The target is a YtxH domain-containing protein from Bacteroidota; the sequence used here may be only one domain of it.

Target sequence: MDITTLALTAYTLAQPFLTKTGEGIARKIGEDIWSIIKKPFVIKGVSNVEDSAITNKEDFQAQLQQELTNNPEFAAELQKQVMQAQTTLSGNFQQNISSENVEKQINIQQNTGNIQM

The binder is a minibinder of 81 residues with three helices that contact the target or lie near it.

Starting binder sequence: SLEEVAKAIFDIVEKVEPKDFMRLLRDLMRGRMMAKRLAKRDPKNASYYRRLEEIVQAGITALGFKMKIHQEKQAKAAANN

Here is the predicted structure of the unmutated complex.
Amino acid sequence: MDITTLALTAYTLAQPFLTKTGEGIARKIGEDIWSIIKKPFVIKGVSNVEDSAITNKEDFQAQLQQELTNNPEFAAELQKQVMQAQTTLSGNFQQNISSENVEKQINIQQNTGNIQM
Amino acid sequence: SLEEVAKAIFDIVEKVEPKDFMRLLRDLMRGRMMAKRLAKRDPKNASYYRRLEEIVQAGITALGFKMKIHQEKQAKAAANN
């Protein structure tokens, strides 16, 4: 996963925890991802990293990308956690995210007209 | 650039309304399939299309997460009523 994509994905997954908008599995996933994201900032002595990430989203995204570029171990750890979250989401909500299986399911649902709206 | 594509996809996912979740999911999966096909049909540019496929897959993951958050909000609202 490239650095830009990893940073965008990880930040998105952390949002429910950071903004206290997620519950259950979403908050747990966000909390686990955030615990990794904040590590290089805590090491540098940044206080209240959570508030910085919320208040200055674009600046935080750029700093996160810089940390991922400069620290391959951090990038590998974050990517591992993101991949675990992808697996969890596939198992709990999306039956199959593979293009063939999901596309067939969407077409069947639309063709049967089983949505009574 | 692929960076611009990634930012555009994540902006779309951030703004998508619940009524459009399944349509967006279908469109992203079609884009992932097309990137996979182009990597095979144009070997000279295969690494570009594989990177594009990864970007689209990341967008699918983000959308799935947003759908899960929506499902949890719906479940909480039902429990409170």

The site is built mainly from target helices. Its greasy part includes Leu8, Leu13, Pro16, Ala26, Leu89 and Phe93, with the threonines Thr4 and Thr9 alongside. Gln86 adds a polar group, and Glu23, in a loop, puts a negative charge at the edge. The starting binder meets this surface mostly with helix 3: Phe65 sits in the greasy part, Met67 lies against Phe93, and Lys76 pairs with Glu23. Helix 1 adds Phe10, against Leu8 and Thr9, and Glu3, against Thr4.

All the structures discussed here, and every verdict on binding, come from computer prediction and not from experiment. Each design makes one change to the incumbent, the best binder so far, which at the outset is the starting sequence.

### Design 1: I55E

The model suggests that I55E leaves affinity for the target lower than before. In the incumbent, Ile55 on helix 3 of the binder makes only slight contact with the target's Asp2 and Thr5. With Glu55 in its place, the prediction no longer settles on a reliable arrangement, so the new contacts cannot be read. A likely reason is charge: the change swaps a greasy side chain for a negative one close to Asp2, which is also negative. The starting binder remains the incumbent.

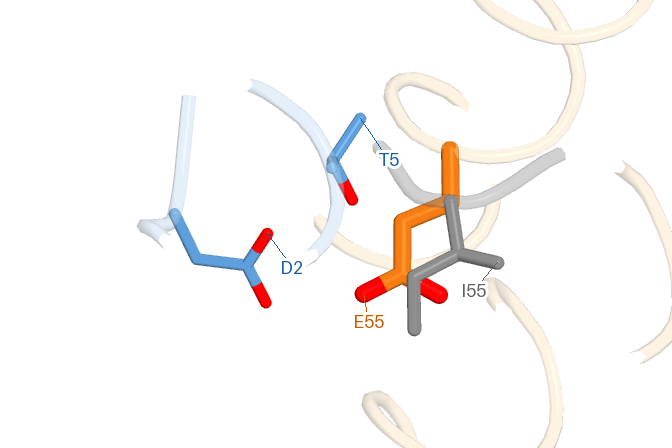
Close-up of I55E, with the old side chain in gray, the new one in orange and the target's Asp2 and Thr5 in blue. In every panel, a dashed line is a polar contact in that particular model; the discussion ignores those that don't recur across predictions.

### Design 2: F10N

In comparison to the incumbent, the binder carrying F10N shows a predicted loss of affinity for the target. Phe10, on helix 1 of the binder, rests its aromatic ring against the target's Leu8 and Thr9. Asn10 is smaller and polar, and the model finds no dependable placement for the binder that carries it. The loss probably reflects the missing greasy surface, since an amide is a poor substitute for a ring beside leucine. The starting binder stays in place.

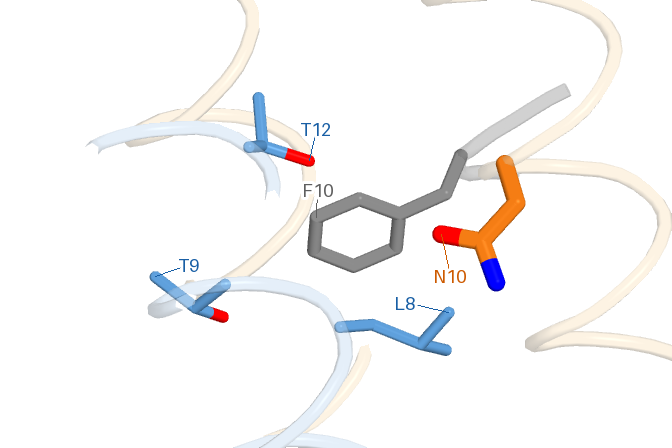
Close-up of F10N with the target's Leu8, Thr9 and Thr12, the variant laid onto the earlier design's pose.

### Design 3: F65L

In our computational screen, F65L was predicted to strengthen binding, and by a large margin. Phe65, on helix 3 of the binder, touches the target's Leu13, Pro16, Ala26, Ile29 and Leu89. Leu65 keeps all of these except Ile29. The binder also shifts on the target, and other binder residues gain contacts: Phe10 reaches Thr12, Ala58 meets Thr9, and Thr61 meets Leu13. One plausible reading is that the smaller side chain, still greasy, lets the binder settle so that its neighbors fit better. F65L is carried forward, and the binder with Leu65 is the new incumbent.

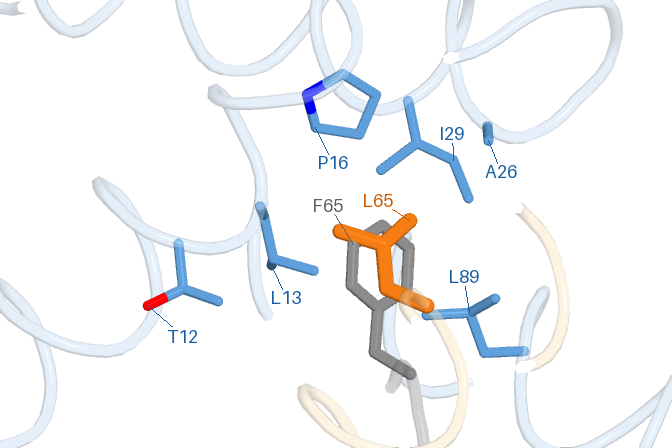
Close-up of F65L with the target's Thr12, Leu13, Pro16, Ala26, Ile29 and Leu89.

### Design 4: G64L

The model suggests that G64L leaves affinity for the target higher than before. Gly64 sits next to Leu65 on helix 3 of the binder and, having no side chain, only grazes the target's Leu89 and Phe93. Leu64 lies firmly against both. The pose moves again, bringing the binder's Met22 onto Phe93, Met29 onto Thr112 and Gln57 onto Gln86. The gain fits the added greasy contact, though the shift in pose may contribute too. G64L joins F65L in the incumbent.

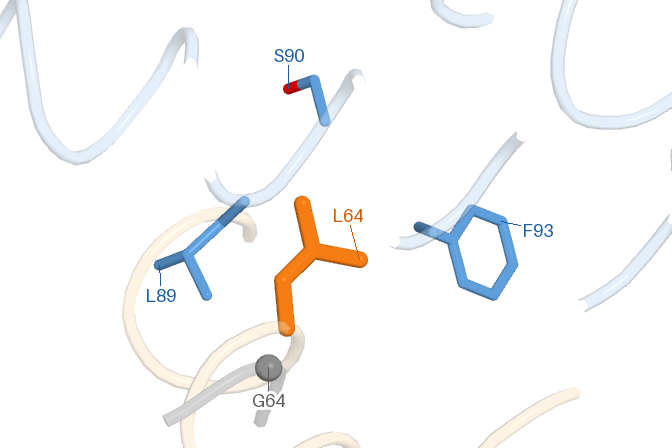
Close-up of G64L with the target's Leu89, Ser90 and Phe93.

### Design 5: Q57I

In comparison to the incumbent, the binder carrying Q57I shows no real change in predicted affinity for the target. Gln57, on helix 3 of the binder, hydrogen-bonds to the target's Gln86 and lies against it. Ile57 cannot make that bond and keeps only a light touch on Gln86, while the binder's Met29 loses Thr112. These losses would suggest a penalty, yet none is predicted; perhaps the bond contributes little here. The change is not kept.

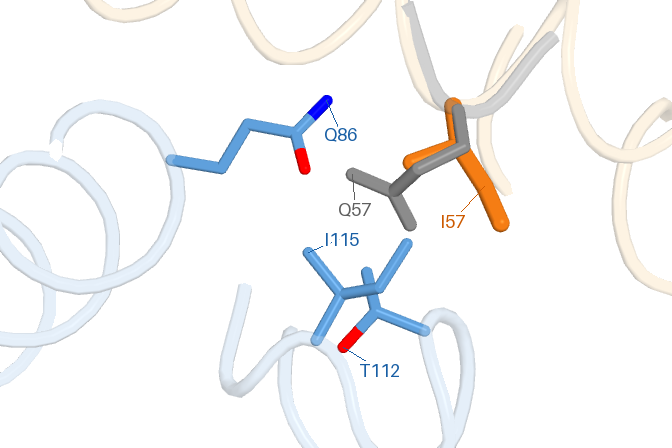
Close-up of Q57I with the target's Gln86, Thr112 and Ile115.

### Design 6: Q71F

In our computational screen, Q71F was predicted to weaken binding severely. Gln71, on helix 3 of the binder, hydrogen-bonds to the target's Asn96. Phe71 gives up that bond and lies against Phe93 instead. The binder shifts, and three contacts disappear elsewhere: Phe10 with Thr12, Met22 with Phe93, and Gln57 with Gln86. A new contact between aromatic residues does not make up for this, probably because the bulky ring disturbs the fit around it. Gln71 stays.

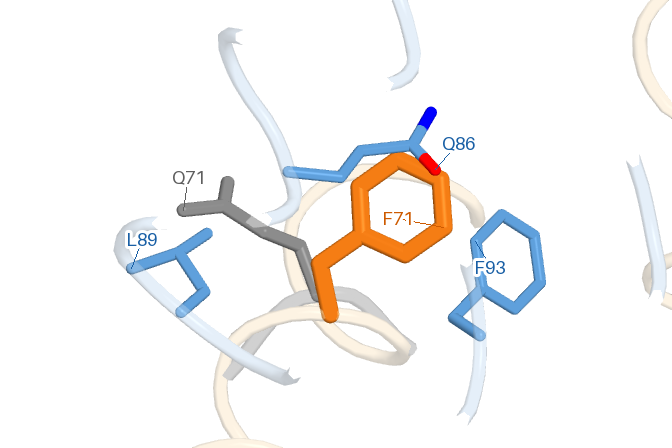
Close-up of Q71F with the target's Gln86, Leu89 and Phe93, the old binder laid onto the new pose.

### Design 7: M67I

The model suggests that M67I leaves affinity for the target higher than before. Met67, on helix 3 of the binder, lies against the target's Phe93, and Ile67 only brushes it. The gains appear elsewhere on the binder: Arg32 now hydrogen-bonds to the backbone of the target's Gln116, and Leu64 reaches Met117. The improvement may come from these new contacts with the end of the target chain, but the contacts do not show how a change at position 67 brings them about. M67I is kept, so the incumbent now carries F65L, G64L and M67I.

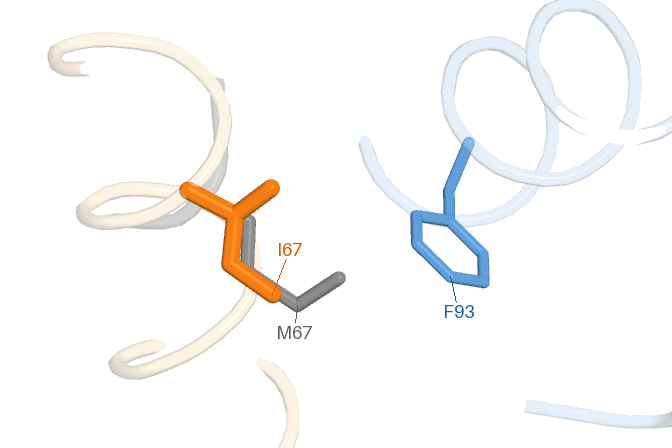
Close-up of M67I with the target's Phe93.

### Design 8: R32Y

In comparison to the incumbent, the binder carrying R32Y shows a large predicted loss of affinity for the target. Arg32, on helix 2 of the binder, hydrogen-bonds through its side chain to the backbone of the target's Gln116 and also lies against Met117. With Tyr32 the model gives no trustworthy pose, so the fate of these contacts is unknown. Tyrosine can also form hydrogen bonds, but it is shorter and lacks arginine's positive charge, which may be why it fails as a replacement. Arg32 is retained.

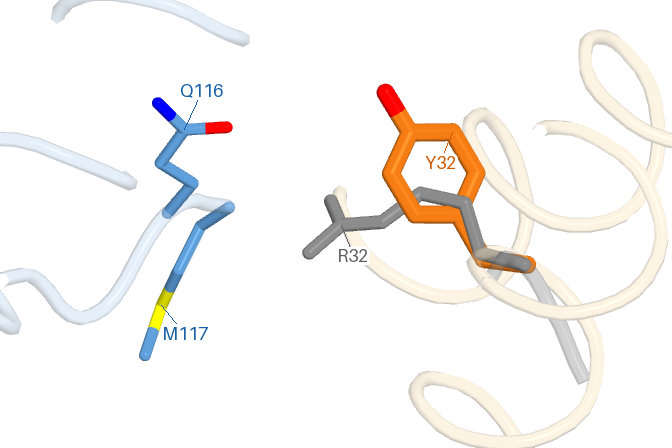
Close-up of R32Y with the target's Gln116 and Met117, the variant laid onto the earlier design's pose.

### Design 9: L65F

In our computational screen, L65F was predicted to leave binding about unchanged. This restores the phenylalanine of the starting binder, now with Leu64 and Ile67 nearby. Phe65 keeps Leu65's contacts with the target's Leu13, Pro16, Ala26 and Leu89 and regains Ile29. Elsewhere, the binder's Glu72 gains Gly24 while Phe10 loses Thr12. Both side chains are greasy enough for this pocket, and the earlier advantage of leucine seems to depend on the residues around it. The incumbent keeps Leu65.

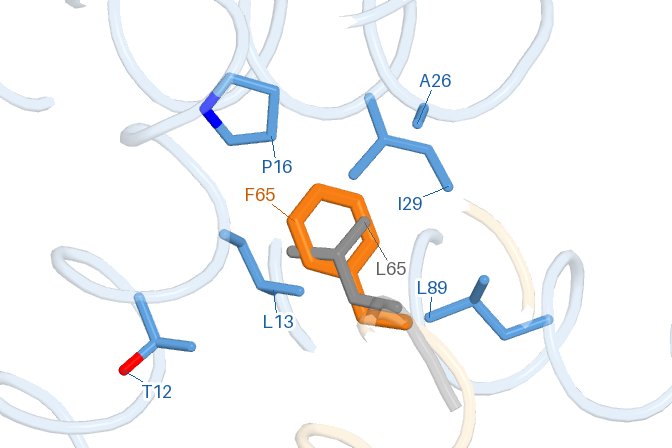
Close-up of L65F with the target's Thr12, Leu13, Pro16, Ala26, Ile29 and Leu89.

### Design 10: L65D

The model suggests that L65D leaves affinity for the target far lower than before. The position is the same, but the chemistry is reversed: the binder's Leu65 sits among the target's Leu13, Pro16, Ala26 and Leu89, and Asp65 would bring a negative charge into that greasy setting. No reliable pose emerges. The likely cause is the cost of burying a charge where the target offers nothing to balance it. Leu65 stays.

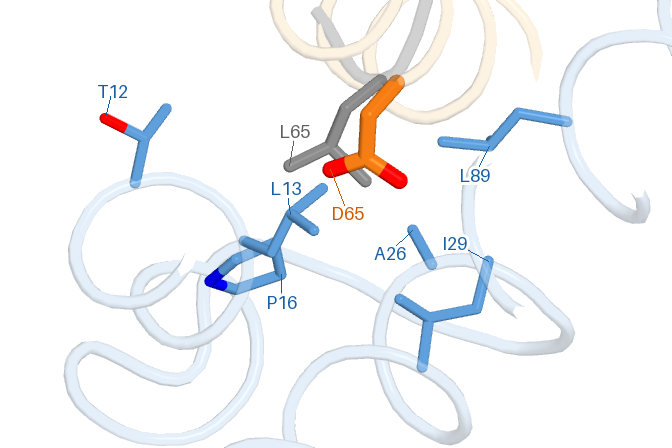
Close-up of L65D with the target's Thr12, Leu13, Pro16, Ala26, Ile29 and Leu89, the variant laid onto the earlier design's pose.

### Design 11: S47E

In comparison to the incumbent, the binder carrying S47E shows no meaningful change in predicted affinity for the target. Position 47, on helix 3 of the binder, has no lasting contact with the target, either as serine or as glutamate. A new charge here has no close partner to attract or repel, which fits the flat result. Ser47 remains.

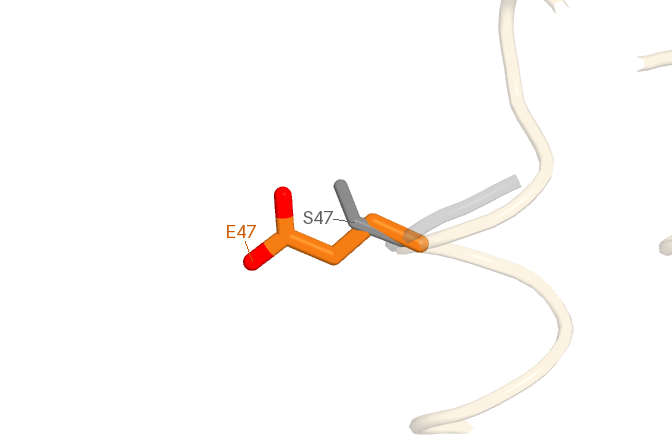
Close-up of S47E, where no target residue is close enough to be drawn.

### Design 12: M33N

In our computational screen, M33N was predicted to leave binding much as it was. Met33 is next to the important Arg32 on helix 2 of the binder, yet it makes no steady contact with the target, and neither does Asn33. Trading a greasy side chain for a polar one therefore costs nothing visible at the interface. Met33 remains.

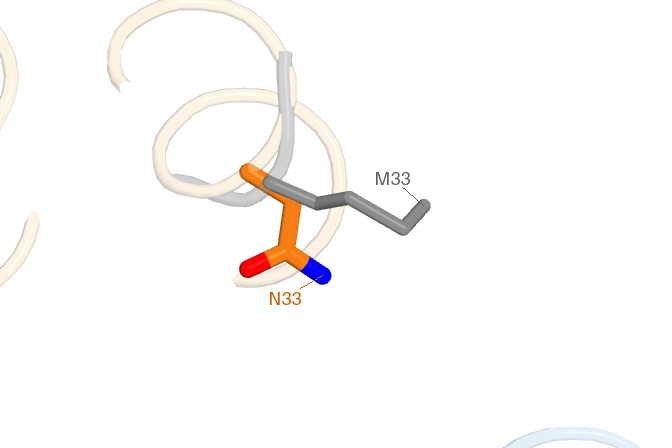
Close-up of M33N, where no target residue is close enough to be drawn.

### Design 13: K36S

The model suggests that K36S leaves affinity for the target about where it was. Lys36, on helix 2 of the binder, just reaches the target's Gln116; the shorter Ser36 does not reach it steadily. So slight a contact probably contributes little, and losing it goes unpunished. Lys36 is kept.

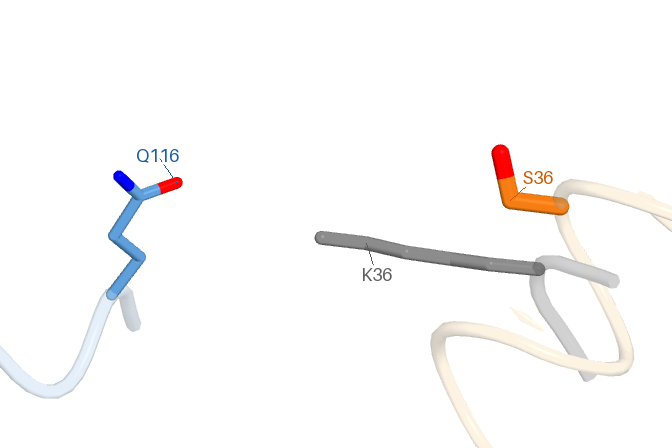
Close-up of K36S with the target's Gln116.

### Design 14: E72R

In comparison to the incumbent, the binder carrying E72R shows a large predicted loss of affinity for the target. Glu72, on helix 3 of the binder, hydrogen-bonds through its side chain to the backbone of the target's Glu23, Ile25 and Ala26. Arg72 forms a salt bridge with Glu23 instead, and the backbone bonds vanish. The binder's Ile69 gains Ala26, but Arg32 loses its bond to Gln116 and Leu64 loses Met117. The new charge pair apparently does not repay the lost hydrogen bonds. Glu72 stays.

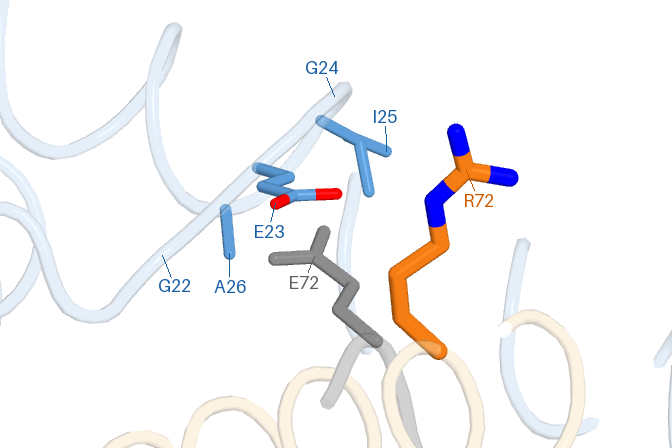
Close-up of E72R with the target's Gly22, Glu23, Gly24, Ile25 and Ala26.

### Design 15: M22E

In our computational screen, M22E was predicted to leave binding nearly unchanged. Met22, on helix 2 of the binder, lies against the target's Phe93. Glu22 leaves that ring and lightly touches Lys104, Asn107 and Ile108, while the binder's Arg26 gains Asn111. The negative charge near Lys104 may help offset the lost greasy contact. Met22 is kept.

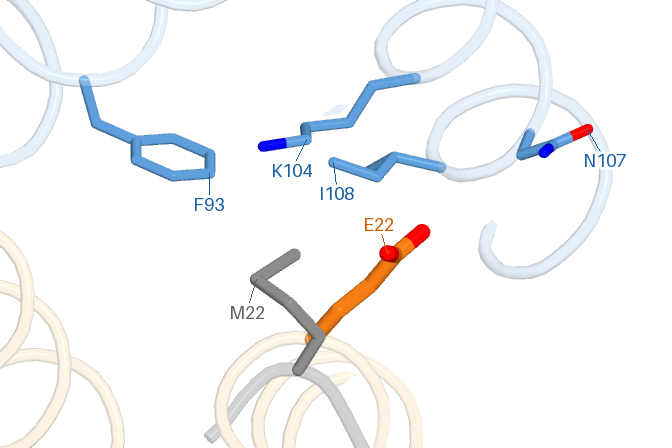
Close-up of M22E with the target's Phe93, Lys104, Asn107 and Ile108.

### Design 16: E3Q

The model suggests that E3Q leaves affinity for the target essentially where it was. Glu3, on helix 1 of the binder, lies against the target's Thr4, and Gln3 does the same. The two side chains are similar in size and differ in charge, so the charge seems to matter little here. Glu3 remains.

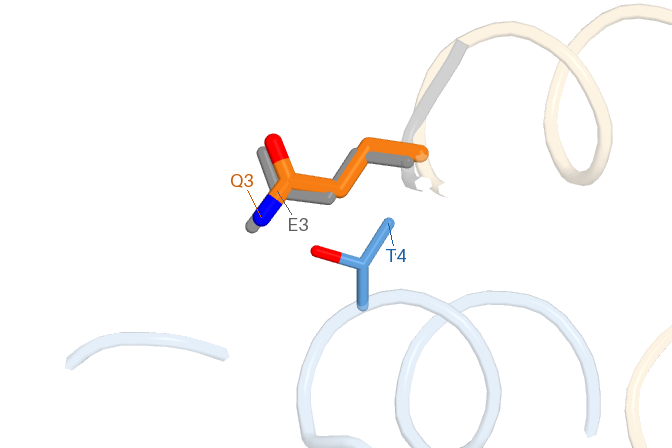
Close-up of E3Q with the target's Thr4.

### Design 17: K76R

In comparison to the incumbent, the binder carrying K76R shows no clear change in predicted affinity for the target. Lys76, on helix 3 of the binder, forms a salt bridge with the target's Glu23 and lies against it; Arg76 does both as well. Either positive side chain appears to suit this acidic partner. Lys76 is retained.

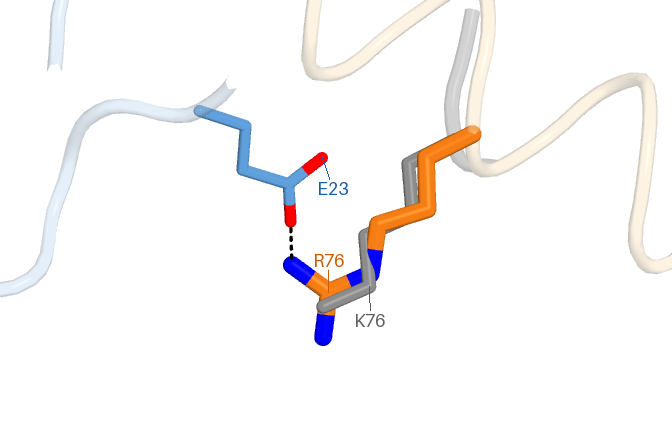
Close-up of K76R with the target's Glu23.

### Design 18: K7T

In our computational screen, K7T was predicted to leave binding about the same. Lys7, on helix 1 of the binder, makes faint contact with the target's Thr4 and Leu8, and Thr7 keeps only the one with Leu8. As at position 36, trimming a lysine that barely reaches the target has little predicted effect. Lys7 stays.

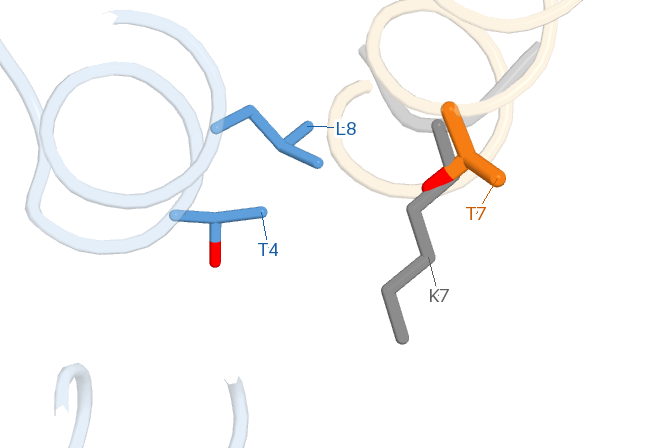
Close-up of K7T with the target's Thr4 and Leu8.

### Design 19: A6H

The model suggests that A6H leaves affinity for the target far lower than before. Ala6, on helix 1 of the binder, lightly touches the target's Thr5 and Leu8. His6 makes fuller contact with both and adds Thr4. Elsewhere, the binder's Glu54 gains a hydrogen bond to the backbone of Asp2 and Glu72 gains Gly24, but Phe10 loses Thr9 and Ile55 loses Thr5. The larger side chain probably crowds a tight spot and displaces its neighbors. Ala6 remains.

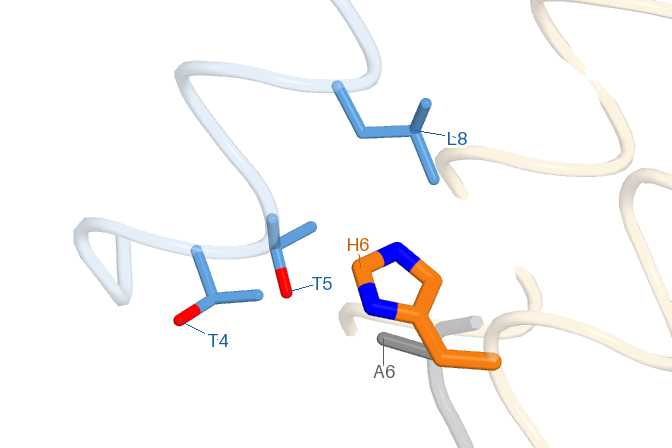
Close-up of A6H with the target's Thr4, Thr5 and Leu8.

The best design overall is therefore the starting binder with F65L + G64L + M67I, predicted to bind far better than the starting sequence.

Final binder sequence: SLEEVAKAIFDIVEKVEPKDFMRLLRDLMRGRMMAKRLAKRDPKNASYYRRLEEIVQAGITALLLKIKIHQEKQAKAAANN

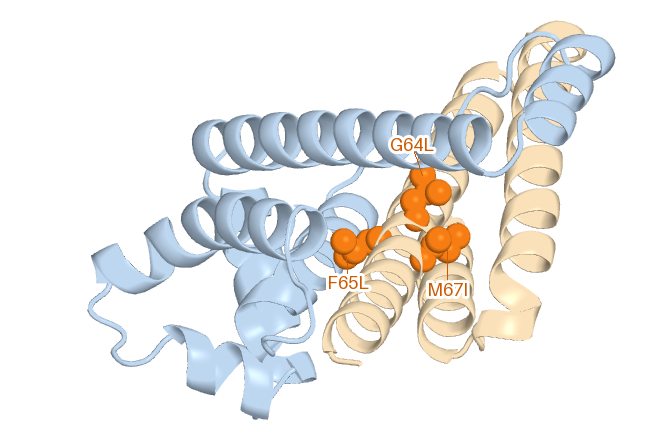
The whole final complex, with the target in pale blue, the binder in pale orange and the side chains that differ from the start as orange spheres.

### What this target wants from a binder

The predictions favor a greasy center on helix 3. Position 65, facing the target's Leu13, Pro16, Ala26 and Leu89, needs a hydrophobic side chain: leucine is much better than phenylalanine in the starting binder, the two are about equal later, and aspartate fails. Leucine at 64 suits Leu89 and Phe93 better than glycine. Isoleucine at 67 is favored over methionine, for reasons the contacts leave unclear. On helix 1, phenylalanine at 10 serves better than asparagine.

Polar side chains matter at particular places. Glutamate at 72 suits the target backbone from Glu23 to Ala26, glutamine at 71 suits Asn96, and arginine at 32 suits the backbone of Gln116. Position 76 accepts either lysine or arginine opposite Glu23.

The predictions advise against an acid at 55 near Asp2, bulk at 6 or 71, and giving up the bonds of Glu72 for a single salt bridge. New contacts alone are no guarantee: histidine at 6 and phenylalanine at 71 both gain some and still do much worse. Positions 3, 7, 22, 33, 36, 47 and 57 tolerate the one change tried at each, which makes them reasonable places to adjust other properties of the binder.